The target is a 4Fe-4S ferredoxin-type domain-containing protein.

Target sequence (residues cited without a prefix): MRVDGTFIGVQVDDAAAQDGAIAAKLTEVCPVDIFADAGGTVQVVEGNVDECVLCRLCMDATPAGTVTILKLYDDEATLA

Starting antibody Fv (heavy chain H: and light chain L:, each numbered sequentially): VH: QVQLKQSDAELVKPGASVKISCKASGYTFIGYPIHWVKQKPEQGLDWIGYIQINYGLTKYNEKFKDKVTLTADKSSSTASMHLNSLTSEDSAVYFCKRNGKHGTYWGQGTTLTVSS VL: DILMTQSHKFMSTSVGDRVSITCKASQDVIALLAWYQQKPGRSPKVLIYSASTRATGVPDRFTGSGSGTDFTLTISNVQSEDLTDYFCQQIAHTVTTFGVGTKLELK

Co-folded model of the target and the binder:
């Protein structure tokens, strides 16, 4: 799944988005509540996407390739 | 503790401009956007826009884009909202706010009165 | 923009009663809704986020319910300090929008 704000895009692997442990972890670690747990599935809160502070906590707390953060203001460069 | 301290109430004439400031303390200023909200009596709240200080970028609600300019000064941890070409419709209480984990932090509000 | 409608601008109640304040979204906002309390001359205070989760320090007498388009804030055992303004906010879409509020008054 992919949800874009004005400046930031958030991408979550489709299979991982259905994993209740991933949903719980992403909801826990994001300091600005970009993620919500919708009945054991990942919800990306569109209204909060541009709140992203580029902290990497969501990427670091989940398996590689689970979450991708795109800097739309920088030619969609991914957050390393 | 997170604190947003806004500038004092303003009384201004129609056609003038005004700057409302919001000084942040108790957290890393550039790490969170500052939002601005307008509240008129009996009309509820309107979201004006935000400044993402980390990226140096702003987004405006379309209804305010020609009225408002948002800026931030990193050295003083102060966000500012500039309103131009003031009319009586701009009379309101203006809040700055910062979102956070499971909550929000609001400034105390700044009352703007536009009167001839 | 998503219109948030609170059908009652004023509601009358008594201390100790149970009251429910409603909020309706013009589009599906799932559970991405917050409830605020605002006392006169003060800034808003978040009570409920994600439709039903109580913010830290908020008493158990405040409960939120609903999903999709229809949401309710319920106050059981109303206290005198609860006689103030309440409004909802959706955060499902980039232009966040608010209800106009419901003022809870002494009957």
């Amino acid at each position: 799944m992919r949800v874009d704000g004005t400046f930031i895009g958030v991408q979550v692997d489709d299979a991982a988005a259905q994993d209740g442990a991933i949903a719980a972890k992403l909801t826990e670690v994001c300091p600005v509540d970009i993620f919500a747990d919708a009945g054991g599935t990942v919800q990306v809160v569109e209204g909060n996407v541009d709140e992203c502070v580029l902290c990497r906590l969501c990427m670091d707390a989940t398996p590689a390739g689970t979450v991708t953060i795109l800097k739309l203001y920088d030619d969609e460069a991914t957050l390393a | 503790q997170v604190q947003l301290k806004q500038s004092d109430a303003e009384l201004v004439k129609p056609g003038a401009s005004v700057k409302i400031s919001c000084k942040a303390s108790g957290y890393t200023f550039i790490g969170y956007p500052i939002h601005w909200v307008k509240q008129k009596p009996e009309q509820g709240l309107d979201w004006i826009g935000y400044i993402q200080i980390n990226y140096g970028l702003t987004k405006y609600n379309e209804k305010f884009k020609d009225k408002v300019t948002l800026t931030a000064d990193k050295s003083s941890s102060t966000a500012s909202m500039h309103l131009n070409s003031l009319t009586s419709e701009d009379s309101a209480v203006y809040f700055c706010k910062r979102n956070g984990k499971h909550g929000t932090y609001w400034g105390q509000g700044t009352t703007l009165t536009v009167s001839s | 923009d998503i219109l948030m409608t609170q059908s009652h601008k004023f509601m009358s109640t008594s201390v100790g009663d149970r009251v429910s304040i409603t909020c309706k979204a013009s589009q599906d906002v799932i559970a991405l809704l917050a409830w605020y309390q605002q006392k006169p001359g003060r800034s808003p205070k978040v009570l409920i986020y994600s439709a039903s989760t109580r913010a830290t320090g908020v008493p158990d007498r405040f409960t939120g319910s609903g999903s999709g388009t229809d949401f309710t804030l319920t106050i059981s055992n109303v206290q005198s300090e609860d006689l103030t303004d309440y409004f909802c906010q959706q955060i499902a879409h980039t232009v966040t929008t608010f209800g106009v509020g419901t003022k809870l008054e002494l009957k």

All structures and binding outcomes here are computed predictions, not experimental observations.

The first variant pairs H:L57E with H:K101I and scores below the starting design, which remains the incumbent. H:L57, in CDR-H2, lies against F7 and Y73. H:K101, in CDR-H3, forms a salt bridge with D33 and hydrogen bonds to the backbone of T27 and C30. Glutamate puts a charge beside aromatic rings, and isoleucine cannot replace lysine's polar bonds. Either could be responsible, and the variant cannot be placed reliably on the target.

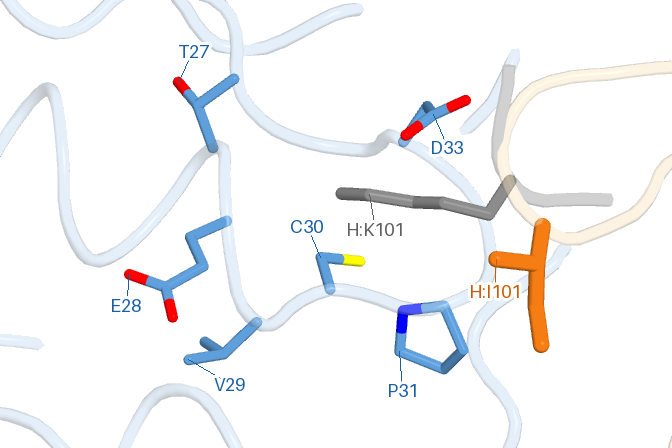
H:K101I near T27, C30, P31 and D33, with the old side chain in gray, the new one in orange and target residues in blue. Dashes in these pictures mark polar contacts in a single prediction; only those that persist from model to model count as bonds in the text.

H:F29Y is predicted to boost binding and is carried forward. The CDR-H1 phenylalanine has no lasting contact with the target, whereas tyrosine rests against V53 and hydrogen bonds to its backbone, presumably through the added hydroxyl. H:Y32 also reaches V53, while H:Q52 loses its bond to the D50 backbone.

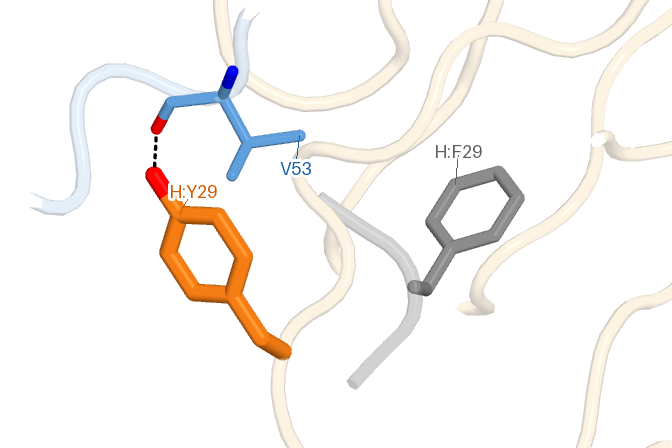
H:F29Y beside V53, with the earlier binder superimposed on the new pose.

The combination of H:Y29F, H:L57V and H:K101R ranks far lower than the incumbent and is discarded. It removes the hydroxyl just gained near V53 and shortens the side chain facing F7 and Y73. Arginine keeps the positive charge at H:101 but may not fit where lysine bonds to the backbone of T27, E28 and C30. No dependable pose emerges, and the loss cannot be assigned to any one mutation.

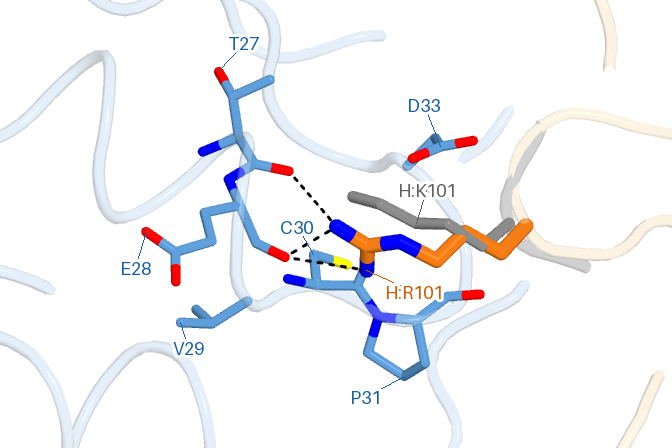
H:K101R with the T27–P31 stretch and D33.

With H:H102M, in CDR-H3, computed binding goes down, so the histidine stays. Its bond to D33 comes from the main chain, which methionine could in principle also supply. The variant's placement is uncertain, and the contacts do not explain the decline.

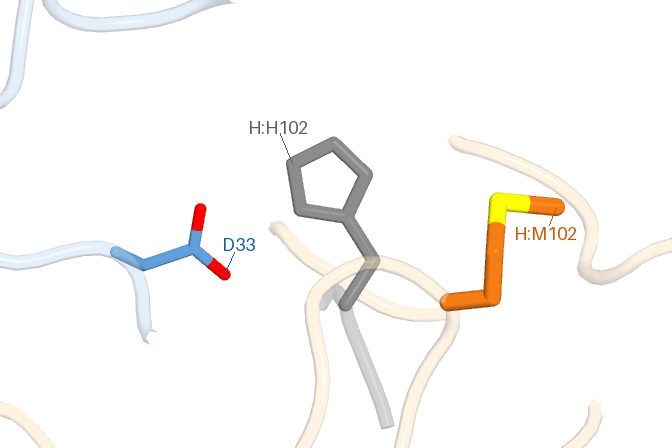
H:H102M next to D33.

L:T94I scores about level with the incumbent and is not adopted. In CDR-L3, threonine only grazes E46, and isoleucine only grazes T6 and D50. The position seems too peripheral for this gain in hydrophobicity to matter.

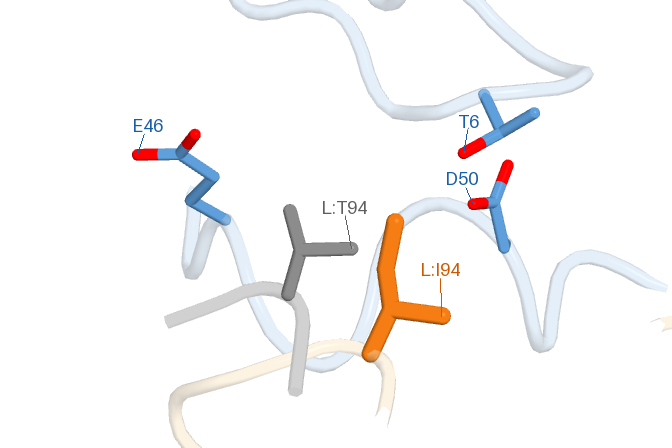
L:T94I with T6, E46 and D50.

H:N99D comes out far behind in the prediction and is dropped. The CDR-H3 asparagine sits against E51 and hydrogen bonds to it, and the variant has no well-defined binding mode. Aspartate is nearly the same shape but replaces a hydrogen-bond donor with a negative charge, so repulsion from E51 is the likely cause.

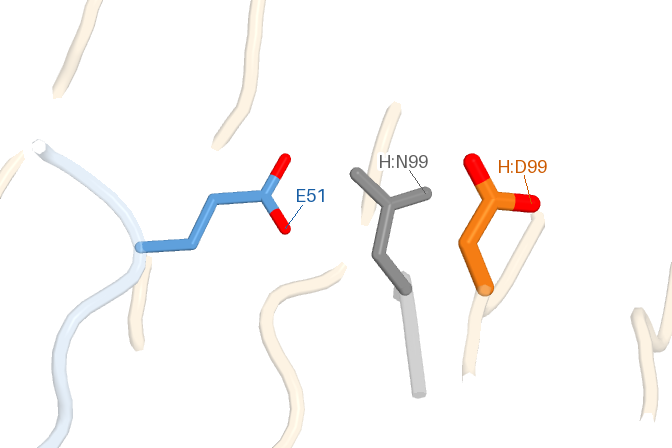
H:N99D beside E51.

Together, H:G31M and H:K101W are predicted to diminish binding, and neither is kept. H:G31, in CDR-H1, merely skims V53, and methionine adds bulk where there was no side chain. Tryptophan cannot reproduce the salt bridge that H:K101 makes with D33, or its side-chain bonds to the target backbone. The complex is not modelled reliably. Losing the lysine is a plausible cause, though it is not isolated here.

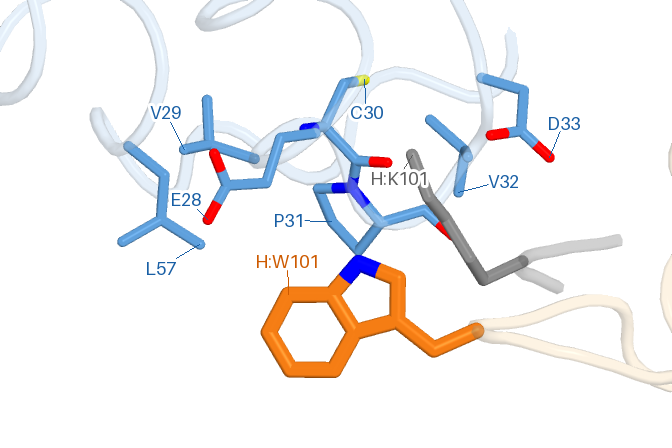
H:K101W with the target's E28–D33 stretch and L57.

L:L32Q scores above the incumbent and replaces it. The CDR-L1 leucine leans on V45, while glutamine makes only a glancing contact there. Elsewhere, H:Y32 picks up P31. A polar residue may suit this edge of the interface, but the local contacts offer no clear reason for the gain.

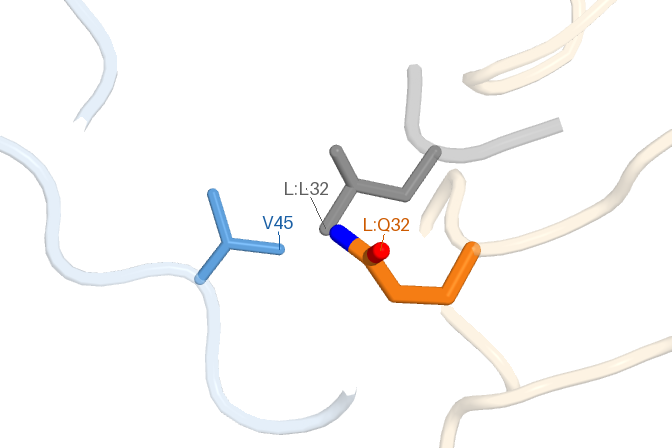
L:L32Q near V45.

A variant carrying H:H35K, H:L57S and L:T94Y ranks lower and is set aside. At H:35, in CDR-H1, a hydrogen bond to E51 becomes a salt bridge. Serine at H:57 touches F7 where leucine touched Y73, and tyrosine at L:94 newly reaches E46. H:Y32 loses P31 and H:Y50 loses its bond to the D50 backbone, although contacts appear with T6, Q43 and V45. The new salt bridge and added contacts are not enough to carry this combination, and the individual effects remain unresolved.

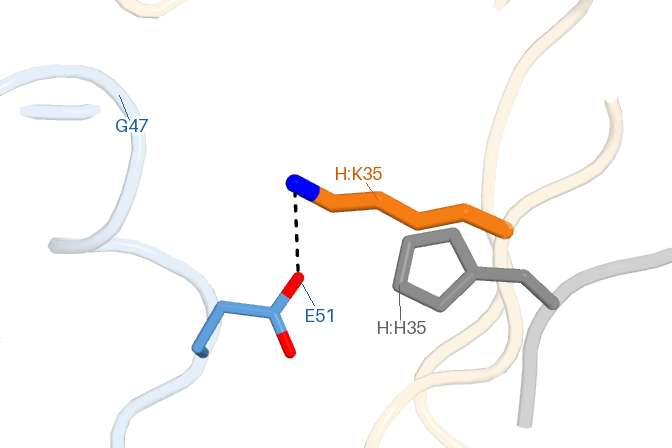
H:H35K with G47 and E51.

Computed binding goes up with H:Y55L, which joins the incumbent. In CDR-H2, the tyrosine lies against L54, while the leucine settles against Y73 instead. The smaller aliphatic side chain may fit this hydrophobic surface more comfortably, and the gain comes despite H:Y32 losing its contact with P31.

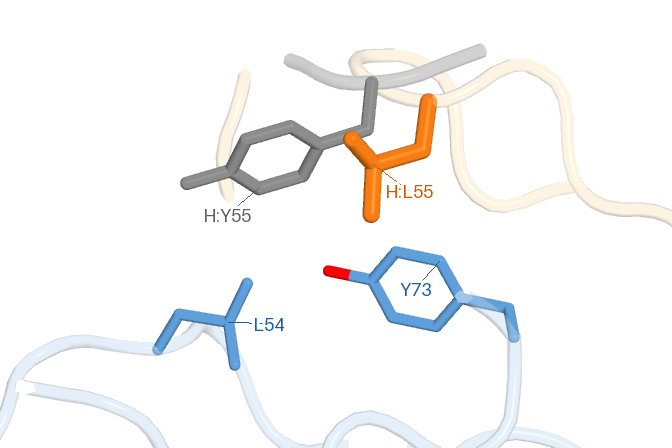
H:Y55L with L54 and Y73.

H:N99R comes out ahead in the prediction and is retained. Arginine gives up asparagine's hydrogen bond to E51 but stays in contact with it, extends to V32 and forms a salt bridge with D33. H:Y29 recovers its hold on V53, which had lapsed, and H:K59 trades a salt bridge with D50 for a hydrogen bond to T6. H:Y50 loses a bond to the D50 backbone. With arginine ahead of asparagine and aspartate far behind it, this acidic pocket appears to prefer positive charge.

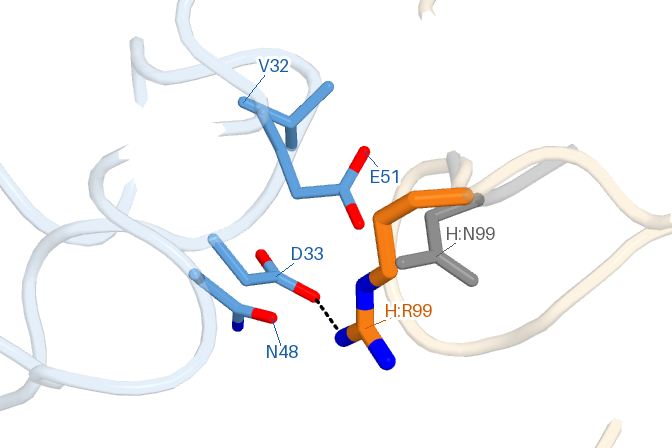
H:N99R among V32, D33, N48 and E51.

H:H102R leaves computed binding essentially unchanged, and the incumbent stands. Arginine makes the same main-chain bond to D33 as histidine, with no new salt bridge. H:R99 gains a bond to the V32 backbone, while H:K101 fits less closely against D33. Further positive charge may add little when D33 is already paired with H:R99 and H:K101.

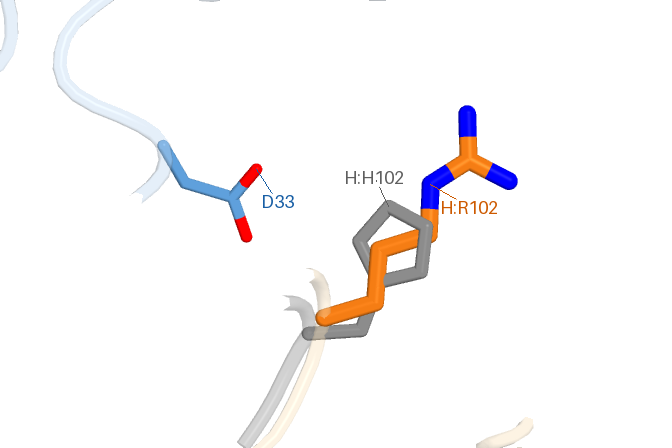
H:H102R next to D33.

H:Y32R scores far below the incumbent and is rejected. The CDR-H1 tyrosine spans V32 and V53, but arginine keeps only V53. H:Y29 also loses its contacts with V53, and H:R99 leaves V32. New hydrogen bonds from H:R99 to N48 and from L:A92 to G47 do not compensate. The ring probably organizes a hydrophobic cluster around these valines that a flexible, charged side chain cannot maintain.

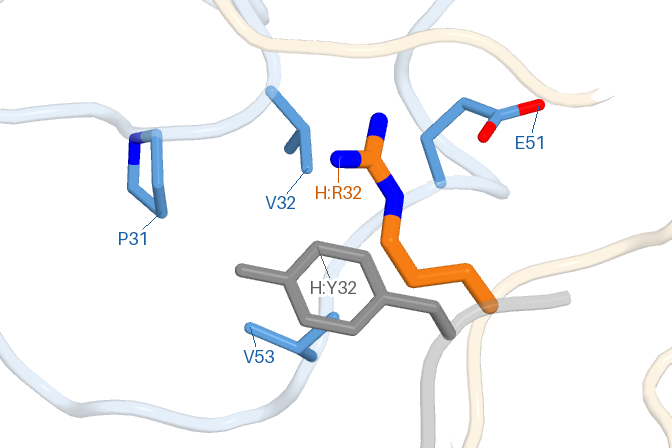
H:Y32R with P31, V32, E51 and V53.

Combining H:Y50A, L:I91T and L:A92Q is predicted to boost binding, and all are carried forward. Alanine at H:50, in CDR-H2, gives up the tyrosine's contacts with F7 and D50. H:K59 regains its salt bridge with D50, perhaps using the vacated space, and releases its hydrogen bond to T6. In CDR-L3, threonine at L:91 loses V45 but preserves the backbone pairing with G47. Glutamine at L:92 turns a marginal contact into a hydrogen bond to Q43 and a main-chain bond to G47. These polar links may outweigh the lost packing, but no mutation can be credited alone.

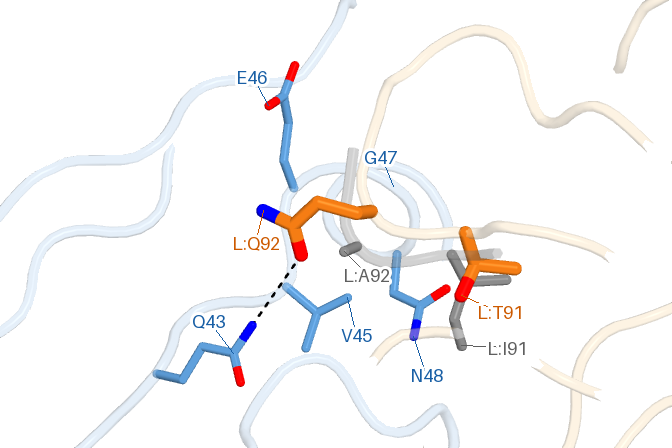
L:I91T and L:A92Q along Q43 and V45–N48.

The variant with H:Q52L and L:A55Y ranks higher and becomes the incumbent. In CDR-H2, a glutamine that by now has no stable contact gives way to a leucine resting on F7. Position L:55, in CDR-L2, makes no consistent contact as either residue. H:R99 draws closer against D33, and L:Q92 adds a backbone bond with E46. Nonpolar cover for F7 is the more direct explanation, although an indirect effect of the tyrosine cannot be excluded.

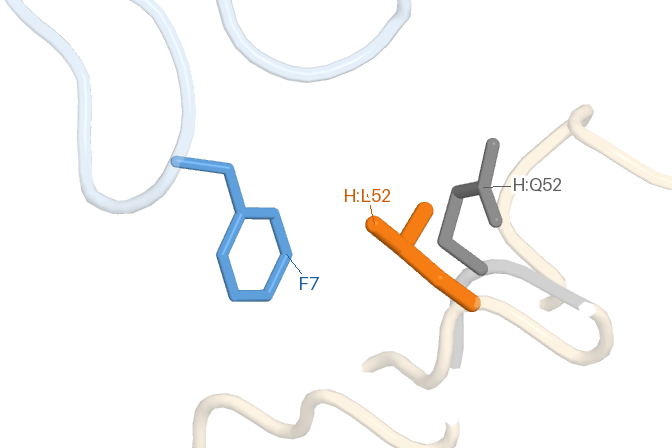
H:Q52L beside F7.

This last incumbent is the best design overall. It ranks far higher than the start, and its interface is predicted with confidence. It carries H:F29Y, H:Y50A, H:Q52L, H:Y55L, H:N99R, L:L32Q, L:A55Y, L:I91T and L:A92Q.

Final sequence: VH: QVQLKQSDAELVKPGASVKISCKASGYTYIGYPIHWVKQKPEQGLDWIGAILINLGLTKYNEKFKDKVTLTADKSSSTASMHLNSLTSEDSAVYFCKRRGKHGTYWGQGTTLTVSS VL: DILMTQSHKFMSTSVGDRVSITCKASQDVIAQLAWYQQKPGRSPKVLIYSASTRYTGVPDRFTGSGSGTDFTLTISNVQSEDLTDYFCQQTQHTVTTFGVGTKLELK

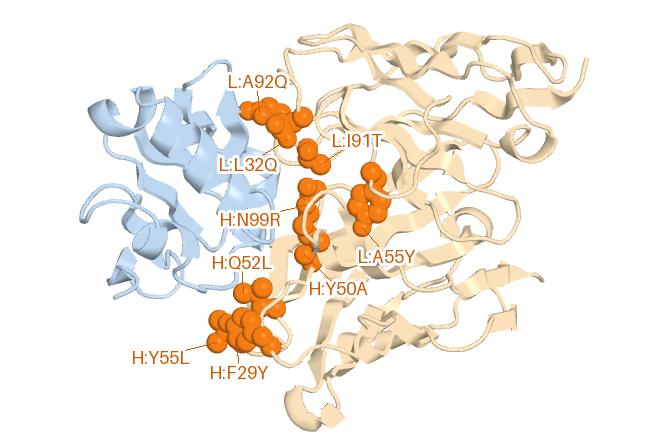
The whole final complex, with the target in pale blue, the binder in pale orange and side chains that differ from the start as orange spheres.

The predictions favor a binder that matches the target's acidic residues with well-placed positive charges and hydrogen-bond donors. Arginine at H:99 lies between D33 and E51, histidine at H:35 bonds to E51, and lysine at H:59 pairs with D50. Lysine at H:101 engages both D33 and the backbone at the end of the T27–V29 helix. Every variant replacing it scores lower, even with arginine, though each also carries other mutations.

On the nonpolar surfaces, the predictions favor tyrosines at H:29 and H:32 over the V32 and V53 patch, with the H:29 hydroxyl available to the V53 backbone. Leucines at H:52, H:55 and H:57 cover F7 and Y73. On the light chain, glutamine at L:32 sits by V45, and L:91 and L:92 pair with the E46–G47 backbone. The polar side chains at those CDR-L3 positions, like the alanine at H:50, are supported only as a group.

The predictions argue most clearly against an acidic residue at H:99, arginine in place of the ring at H:32, and methionine at H:102. Positive charge is not rewarded everywhere on this acidic target, and seems to help where the side chain can reach a carboxylate without disturbing the neighbouring hydrophobic contacts.